# Antibody design against a DUF7673 family protein

This site on a DUF7673 family protein from an unclassified Thioalkalivibrio poses a mixed chemical problem. Its largely helical surface sets nonpolar side chains among acids and arginines, so an antibody must cover greasy patches without stranding the charges beside them. All structures and outcomes here are predictions of the interface, with no experiment behind them.

Target sequence: MNPATLEALNQLADAAESPTGQGRHVRLFLLGLFNGQEFPFDLTRLRVIDPDLQVAALRVLAFDMRSGTEIDHWISGGAERLARWVRLEIHSQP

Starting antibody Fv: VH: DVQLQESGPSLVKPSQTLSLTCSVTGDSISSGVWSWIRKFPGNRLEYMGYVYRNGITGYNPSLKSRISITRDTSKNQYYLDLNSVTTEDTATYYCANSYMSYWGQGTLVTVSA VL: DIVLTQSPATLSVTPGNSVSLSCRASQSVLDFLHWYQQKSHESPRLLIKFANQLLSGIPSRFSGSGSGTDFTLSINSVETEDFGMYFCQQDFDDQITFGGGTKLEIK

The predicted pose of the binder on its target:
């Protein structure tokens, strides 16, 4: 992974920790990349996040399309953070 | 503002390990991406690799596992080790921050018998 | 690896005239293309990020354009301080690559 993509991915991961509406949109984006069947992602959520996070999302999508490596490999504390986000969002779904 | 400075030997013999230090002031290396780049004679630039927090690294495949980038956050320094050098590794070596917006002054390393 | 081809290799110009430097990518890099200046005995300096976004403190005579595979750095009314090497760099794919550079020199 190139360093700009790595930084973008971890910027998104850090934003995903926020209890804000933007934080939830970013968290759902990353969960969708990890497990799209359990967490189908509404692309229109990307319209309402900060511009720097929008660019970060594009970098990560481009990497994910090319990579055989799951995103949790490249996120600091990734498996633990993803597991926490799964618990947070699975109980908030219909 | 961020300042970076390379240090290390200017002459290395073939087959030895090239070891450089980047000293950083004005920012903490415990966050962000910290890179090594080299410029060969003839003005060709090559991105070598990086270190990120928690020891995550990424290396240019052309260096074929000869490269190691490490850090010491207590000294706010990070390091380049390039093993088994040849004369083709003669270059000016630069360290740089995230997005390569700040670069060190560069250090010329000559590999010669 | 994405190859960035810069042309011309050398550009001779009289101060006050305008120039354009070309960078062509072997495949699309979207707008993830950046421009650096390196003067003699100095380190590279980032001028333009994302094809057309001028960094703070860079003179407005510099501008960038293009997307995908064809990119241009333009300098309106070249000043003596502008002479040196110019490199394009992409960070779209997994391997960061640089162009071969264009030397801007006094005519």
């Amino acid at each position: 992974m190139n360093p700009a993509t790595l930084e973008a991915l971890n910027q998104l991961a850090d934003a995903a920790e926020s209890p804000t509406g933007q934080g939830r949109h970013v968290r759902l984006f990353l969960l969708g990349l990890f497990n799209g069947q359990e967490f189908p992602f509404d692309l229109t959520r990307l319209r309402v996040i900060d511009p720097d996070l929008q660019v970060a999302a594009l970098r990560v999508l481009a990497f994910d399309m090319r990579s055989g490596t799951e995103i949790d490999h490249w996120i600091s504390g990734g498996a633990e953070r993803l597991a926490r986000w799964v618990r947070l969002e699975i109980h908030s779904q219909p | 503002d961020v300042q970076l400075q390379e240090s290390g030997p200017s002459l290395v013999k073939p087959s030895q390990t090239l070891s450089l230090t980047c000293s950083v002031t004005g920012d903490s290396i415990s966050s962000g991406v910290w890179s090594w780049i080299r410029k060969f004679p003839g003005n060709r630039l090559e991105y070598m690799g990086y270190v990120y927090r928690n020891g995550i690294t990424g290396y240019n495949p052309s260096l074929k596992s000869r490269i190691s980038i490490t850090r010491d956050t207590s000294k706010n320094q990070y390091y380049l080790d390039l093993n088994s050098v040849t004369t083709e590794d003669t270059a000016t070596y630069y360290c740089a921050n995230s997005y390569m917006s700040y670069w060190g002054q560069g250090t010329l390393v000559t590999v010669s018998a | 690896d994405i190859v960035l081809t810069q042309s011309p290799a050398t550009l001779s110009v009289t101060p006050g005239n305008s120039v354009s430097l070309s960078c062509r990518a072997s495949q699309s890099v979207l707008d993830f293309l950046h421009w650096y200046q390196q003067k003699s005995h100095e380190s590279p300096r980032l001028l333009i990020k994302f094809a057309n976004q001028l960094l703070s403190g860079i003179p407005s005579r510099f501008s960038g354009s293009g997307s995908g595979t064809d990119f241009t750095l333009s300098i309106n009314s070249v000043e003596t301080e502008d002479f040196g090497m110019y490199f394009c760099q992409q960070d779209f794919d997994d391997q960061i690559t640089f162009g071969g550079g264009t030397k801007l020199e006094i005519k």

Numbering is sequential along each chain. Each candidate is built on and compared with the template, the best design so far.

Candidate 1. The heavy chain takes leucine in place of Tyr50 and histidine in place of Ile56. Tyr50 hydrogen-bonds to the backbone of target Met1 and packs against Pro3 and Leu6, while Ile56 rests on target Trp74. The candidate is inferior by the score. No reliable pose emerges, and either replacement could be responsible.

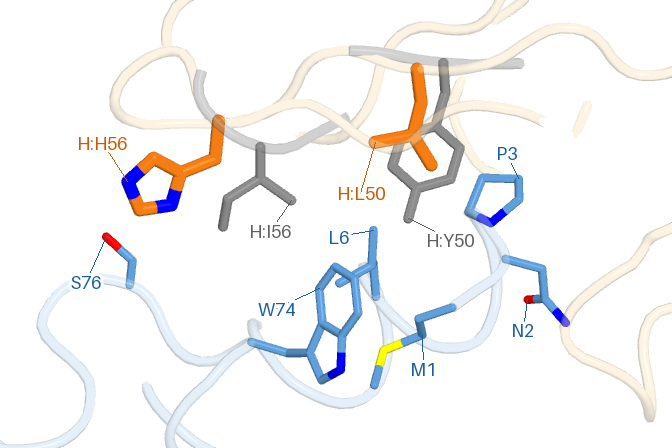
Heavy-chain Leu50 and His56 near target Met1, Pro3, Leu6 and Trp74, with old side chains gray, new ones orange and target residues blue. These views use one predicted model apiece and draw its polar contacts as dashes; the text counts only contacts that most of the models share.

Candidate 2. Alanine goes in place of heavy-chain Ser98, which hydrogen-bonds to target Glu7. This proves superior by the score and becomes the template. Ala98 packs against target Pro3 and Glu7, and heavy-chain Ser31 and Tyr52 gain hydrogen bonds to target Asn10, although some light-chain contacts lapse. A methyl group probably fits here better than a hydroxyl.

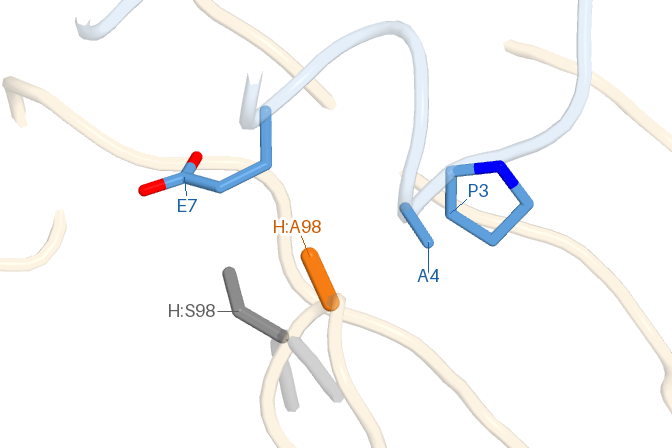
Alanine in place of heavy-chain Ser98, beside target Pro3, Ala4 and Glu7.

Candidate 3. This candidate has phenylalanine in place of heavy-chain Tyr50, the partner of target Met1, Pro3 and Leu6, and isoleucine in place of light-chain Asp93, whose backbone hydrogen-bonds to target Asn2. By the score it is far inferior. Its pose is uncertain. Losing the tyrosine hydroxyl may matter, but the isoleucine's effect cannot be separated.

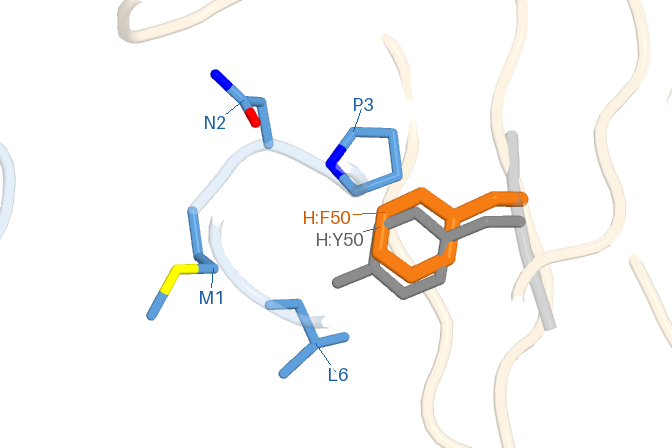
Phenylalanine in place of heavy-chain Tyr50, with target Met1, Asn2, Pro3 and Leu6.

Candidate 4. The heavy chain receives arginine in place of Ser35, which only grazes target Pro3, and phenylalanine in place of Tyr99. That tyrosine packs against target Ala4, Glu7 and Arg59 and hydrogen-bonds to Gln11 and the Ala8 backbone. The result is far inferior by the score. No dependable complex is predicted, perhaps through crowding by arginine, loss of the hydroxyl, or both.

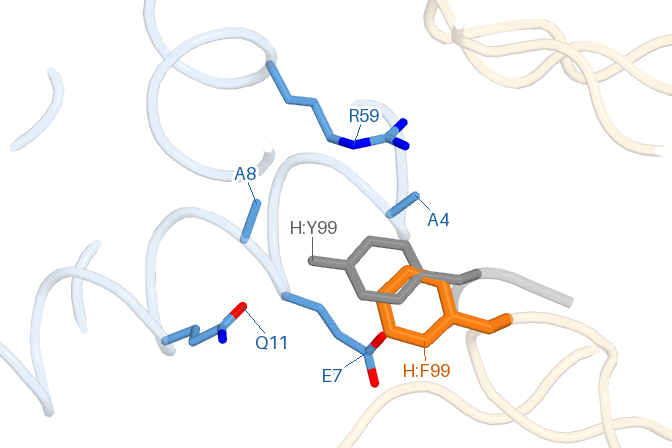
Phenylalanine in place of heavy-chain Tyr99, among target Ala4, Glu7, Ala8, Gln11 and Arg59.

Candidate 5. The sole replacement is glutamate in place of heavy-chain Tyr50, which contacts target Met1, Pro3 and Leu6. The score marks it far inferior. This change alone leaves the pose unresolved, plausibly because a carboxylate is a poor substitute for a ring against proline and leucine.

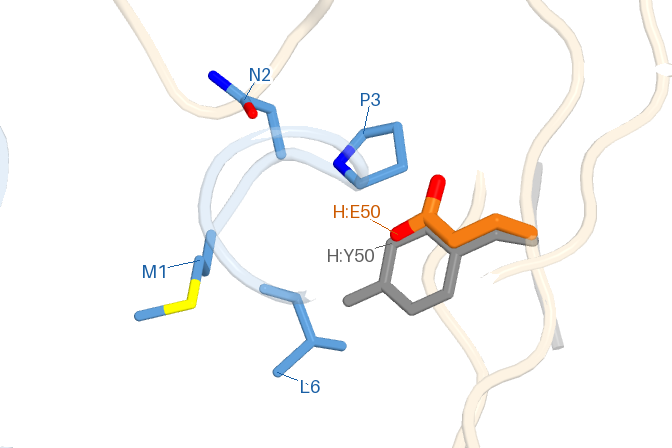
Glutamate in place of heavy-chain Tyr50, overlaid on the earlier pose near target Met1, Pro3 and Leu6.

Candidate 6. Methionine stands in place of heavy-chain Val33, which packs against target Pro3, Leu6 and Glu7 and bonds to Glu7 through its backbone. It comes out inferior by the score. Met33 keeps Pro3 and Leu6 but loses Glu7, and heavy-chain Ser31, Tyr52 and Arg53 lose hydrogen bonds to target Asn10. Despite gains elsewhere, the longer side chain seems to unsettle the fit along this helix.

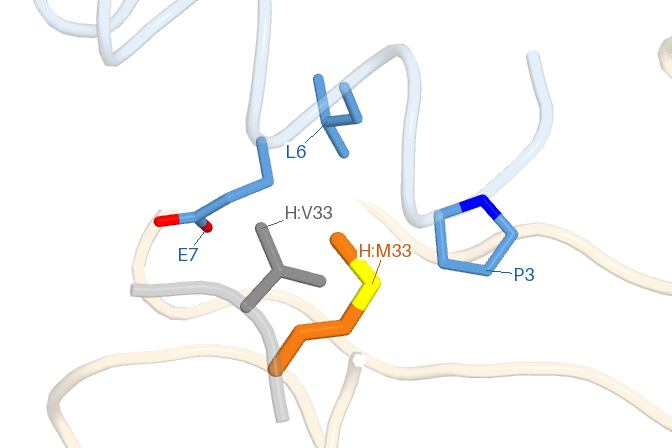
Methionine in place of heavy-chain Val33, against target Pro3, Leu6 and Glu7.

Candidate 7. The light chain has glutamine in place of Asp94, which forms a salt bridge with target Arg66. By the score, the candidate is inferior. Gln94 lies against target Met1 instead, which suggests that negative charge is useful in this loop.

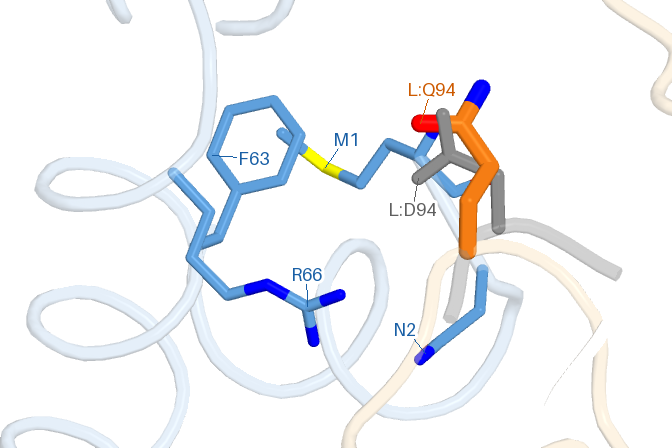
Glutamine in place of light-chain Asp94, with target Met1, Asn2, Phe63 and Arg66.

Candidate 8. The light chain carries histidine in place of Phe92 and serine in place of Asp93. Phe92 packs against target Arg66, and the two backbones hydrogen-bond to target Arg66 and Asn2 respectively. The pair is inferior by the score. Both backbone bonds survive, but the packing goes. The cost may lie there or in the missing charge.

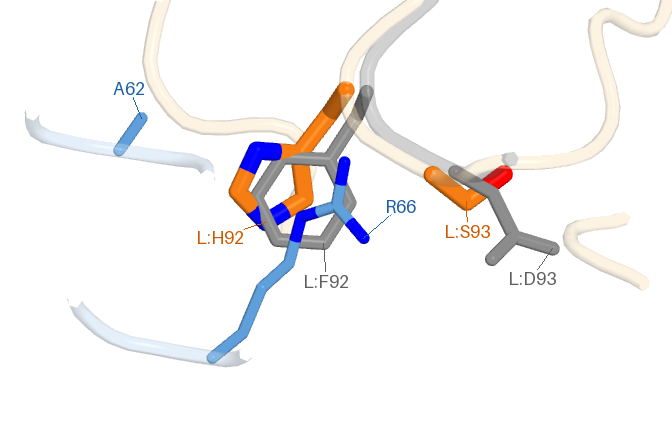
Light-chain His92 and Ser93, shown with target Ala62 and Arg66.

Candidate 9. Phenylalanine is put in place of heavy-chain Arg53, which forms a salt bridge with target Asp14, hydrogen-bonds to Asn10 and touches Ser76, while sitting near the like-charged Arg81. The score rates this inferior. The ring packs against target Ile75 and Ser76, and heavy-chain Asn54 loses its bond to Ser76. The polar contacts apparently outweigh any relief from repulsion.

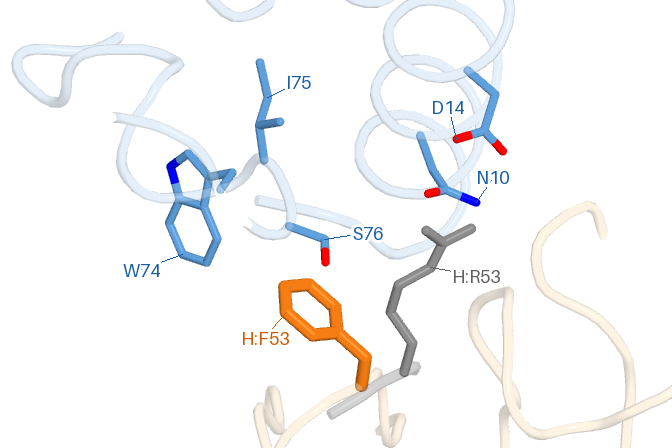
Phenylalanine in place of heavy-chain Arg53, near target Asn10, Asp14, Ile75 and Ser76.

Candidate 10. Arginine goes in place of heavy-chain Gly32, which scarcely reaches target Glu7, and leucine in place of light-chain Phe92, which packs against and backbone-bonds to target Arg66. The combination is superior by the score and is carried forward. Arg32 forms a salt bridge with Glu7, and Leu92 keeps only the Arg66 packing. The new charge pair may offset lost hydrogen bonds to target Asn10, though neither replacement is tested alone.

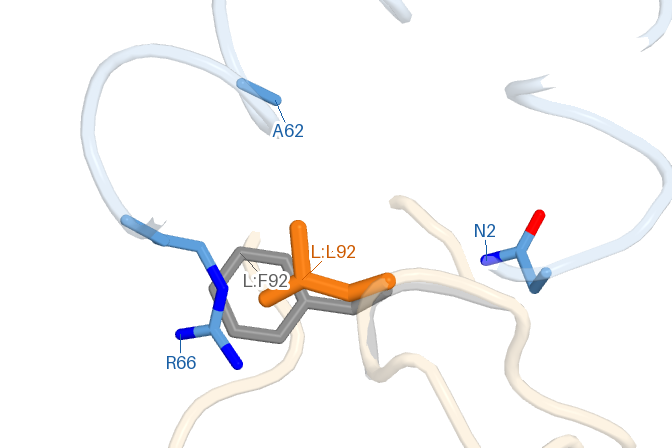
Leucine in place of light-chain Phe92, beside target Asn2, Ala62 and Arg66.

Candidate 11. This one has lysine in place of heavy-chain Tyr52, which covers target Leu6 and Asn10 and hydrogen-bonds to the latter. It also has arginine in place of light-chain Asp93, which now pairs with target Arg66 as well as backbone-bonding to Asn2. It is inferior by the score. Lys52 retains only Leu6, and Arg93 puts a positive charge next to Arg66. Poorer coverage and repulsion could both contribute.

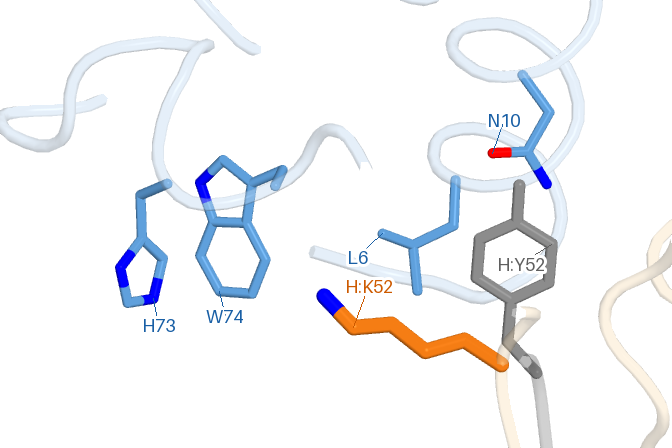
Lysine in place of heavy-chain Tyr52, with target Leu6, Asn10, His73 and Trp74.

Candidate 12. The light chain takes aspartate in place of Leu92, which rests on target Arg66, and glutamine in place of Asp94, which now touches target Met1. By the score, this is far inferior. No trustworthy pose results. Gln94 was unfavorable on an earlier template, and an acid at 92 evidently does not compensate.

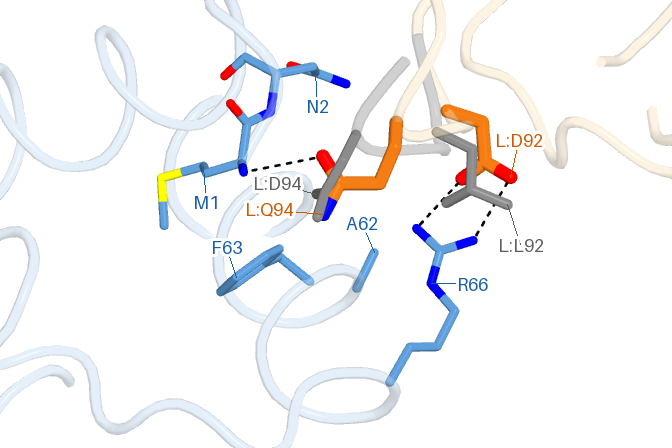
Light-chain Asp92 and Gln94 near target Met1, Ala62, Phe63 and Arg66.

Candidate 13. The replacements are phenylalanine in place of heavy-chain Tyr52, which contacts target Leu6 and Asn10, and tyrosine in place of light-chain Phe32, which packs against target Arg59 and Ala62. The score finds this superior, making it the template. Phe52 gives up the Asn10 hydrogen bond but keeps its packing and adds target Ser76. Tyr32 keeps its packing and bonds to the backbone of target Leu58 and Arg59. The hydroxyl may be better used there, but credit belongs to the pair.

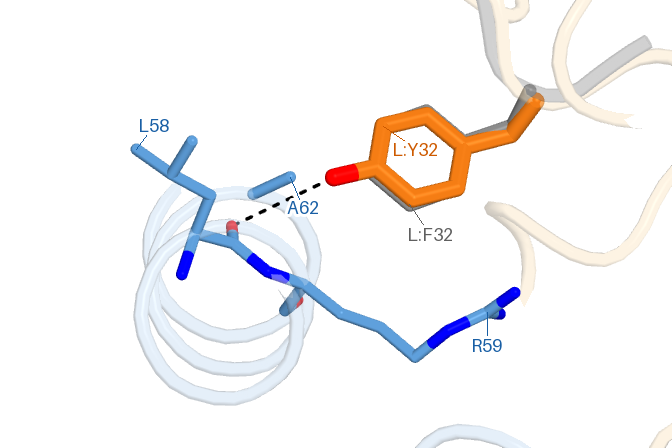
Tyrosine in place of light-chain Phe32, against target Leu58, Arg59 and Ala62.

Candidate 14. The heavy chain has arginine in place of Tyr50, which meets target Met1, Pro3 and Leu6, and aspartate in place of Ile56, which packs against target Trp74. The outcome is far inferior by the score. The model cannot settle on a pose, possibly because both charges face largely nonpolar surface.

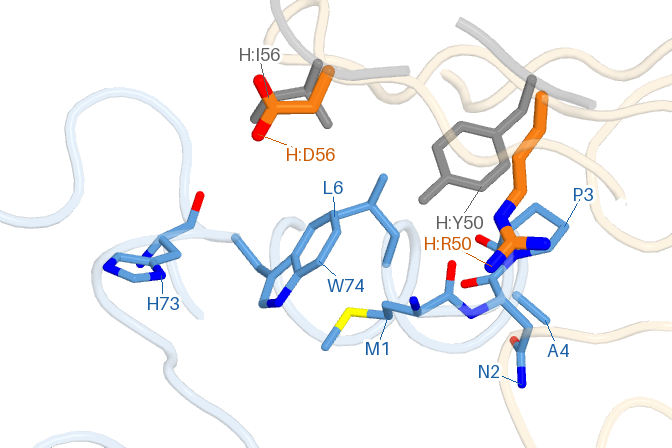
Heavy-chain Arg50 and Asp56 overlaid on the earlier pose, near target Met1, Pro3, Leu6 and Trp74.

Candidate 15. Aspartate goes in place of heavy-chain Asn54, which hydrogen-bonds to target Ser76, and glutamate in place of light-chain Leu55, which has no lasting target contact. This candidate is superior by the score, and both are kept. Asp54 retains the bond, packs against Ser76 and adds a bond to the backbone of target Gly77, while several light-chain contacts with target Arg66 lapse. The carboxylate may suit this loop. Glu55 also makes no steady contact, so contacts cannot explain any part it plays.

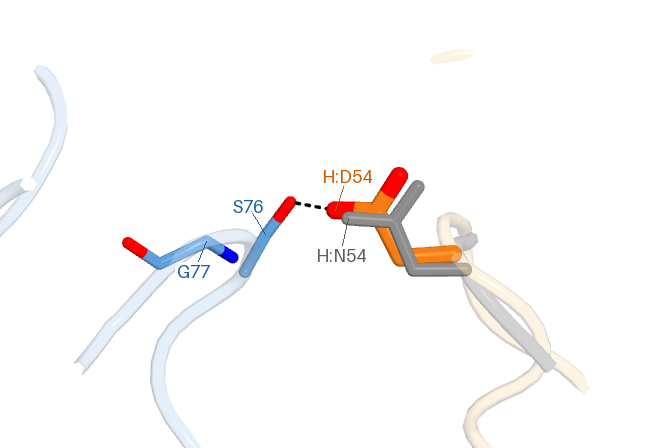
Aspartate in place of heavy-chain Asn54, beside target Ser76 and Gly77.

Candidate 15 is the best design overall, far superior to the start by the score and with a confidently predicted interface. It carries heavy-chain Arg32, Phe52, Asp54 and Ala98, and light-chain Tyr32, Glu55 and Leu92.

Final sequence: VH: DVQLQESGPSLVKPSQTLSLTCSVTGDSISSRVWSWIRKFPGNRLEYMGYVFRDGITGYNPSLKSRISITRDTSKNQYYLDLNSVTTEDTATYYCANAYMSYWGQGTLVTVSA VL: DIVLTQSPATLSVTPGNSVSLSCRASQSVLDYLHWYQQKSHESPRLLIKFANQLESGIPSRFSGSGSGTDFTLSINSVETEDFGMYFCQQDLDDQITFGGGTKLEIK

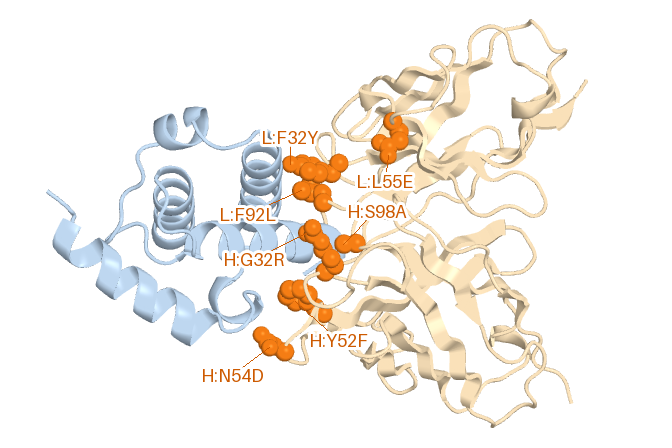
The final complex, with the target pale blue, the binder pale orange and side chains that differ from the start as orange spheres.

The predictions favor close nonpolar packing around target Pro3 and Leu6, with heavy-chain tyrosine at 50, compact valine at 33, alanine at 98 and an aromatic ring at 52. Heavy-chain Ile56 and Tyr99 extend this cover to target Trp74 and Ala4. They also favor matched charges: heavy-chain Arg53 against target Asp14, light-chain Asp91 against Arg59, and acids at light-chain 93 and 94, near Arg66. With less certainty, because they arrive in pairs, they support heavy-chain Arg32 against target Glu7, a nonpolar residue at light-chain 92, and hydrogen bonds to the target backbone from light-chain Tyr32 and heavy-chain Asp54. They argue against lengthening heavy-chain Val33, removing those established charges and, above all, replacing heavy-chain Tyr50, since no candidate without it yields a reliable pose.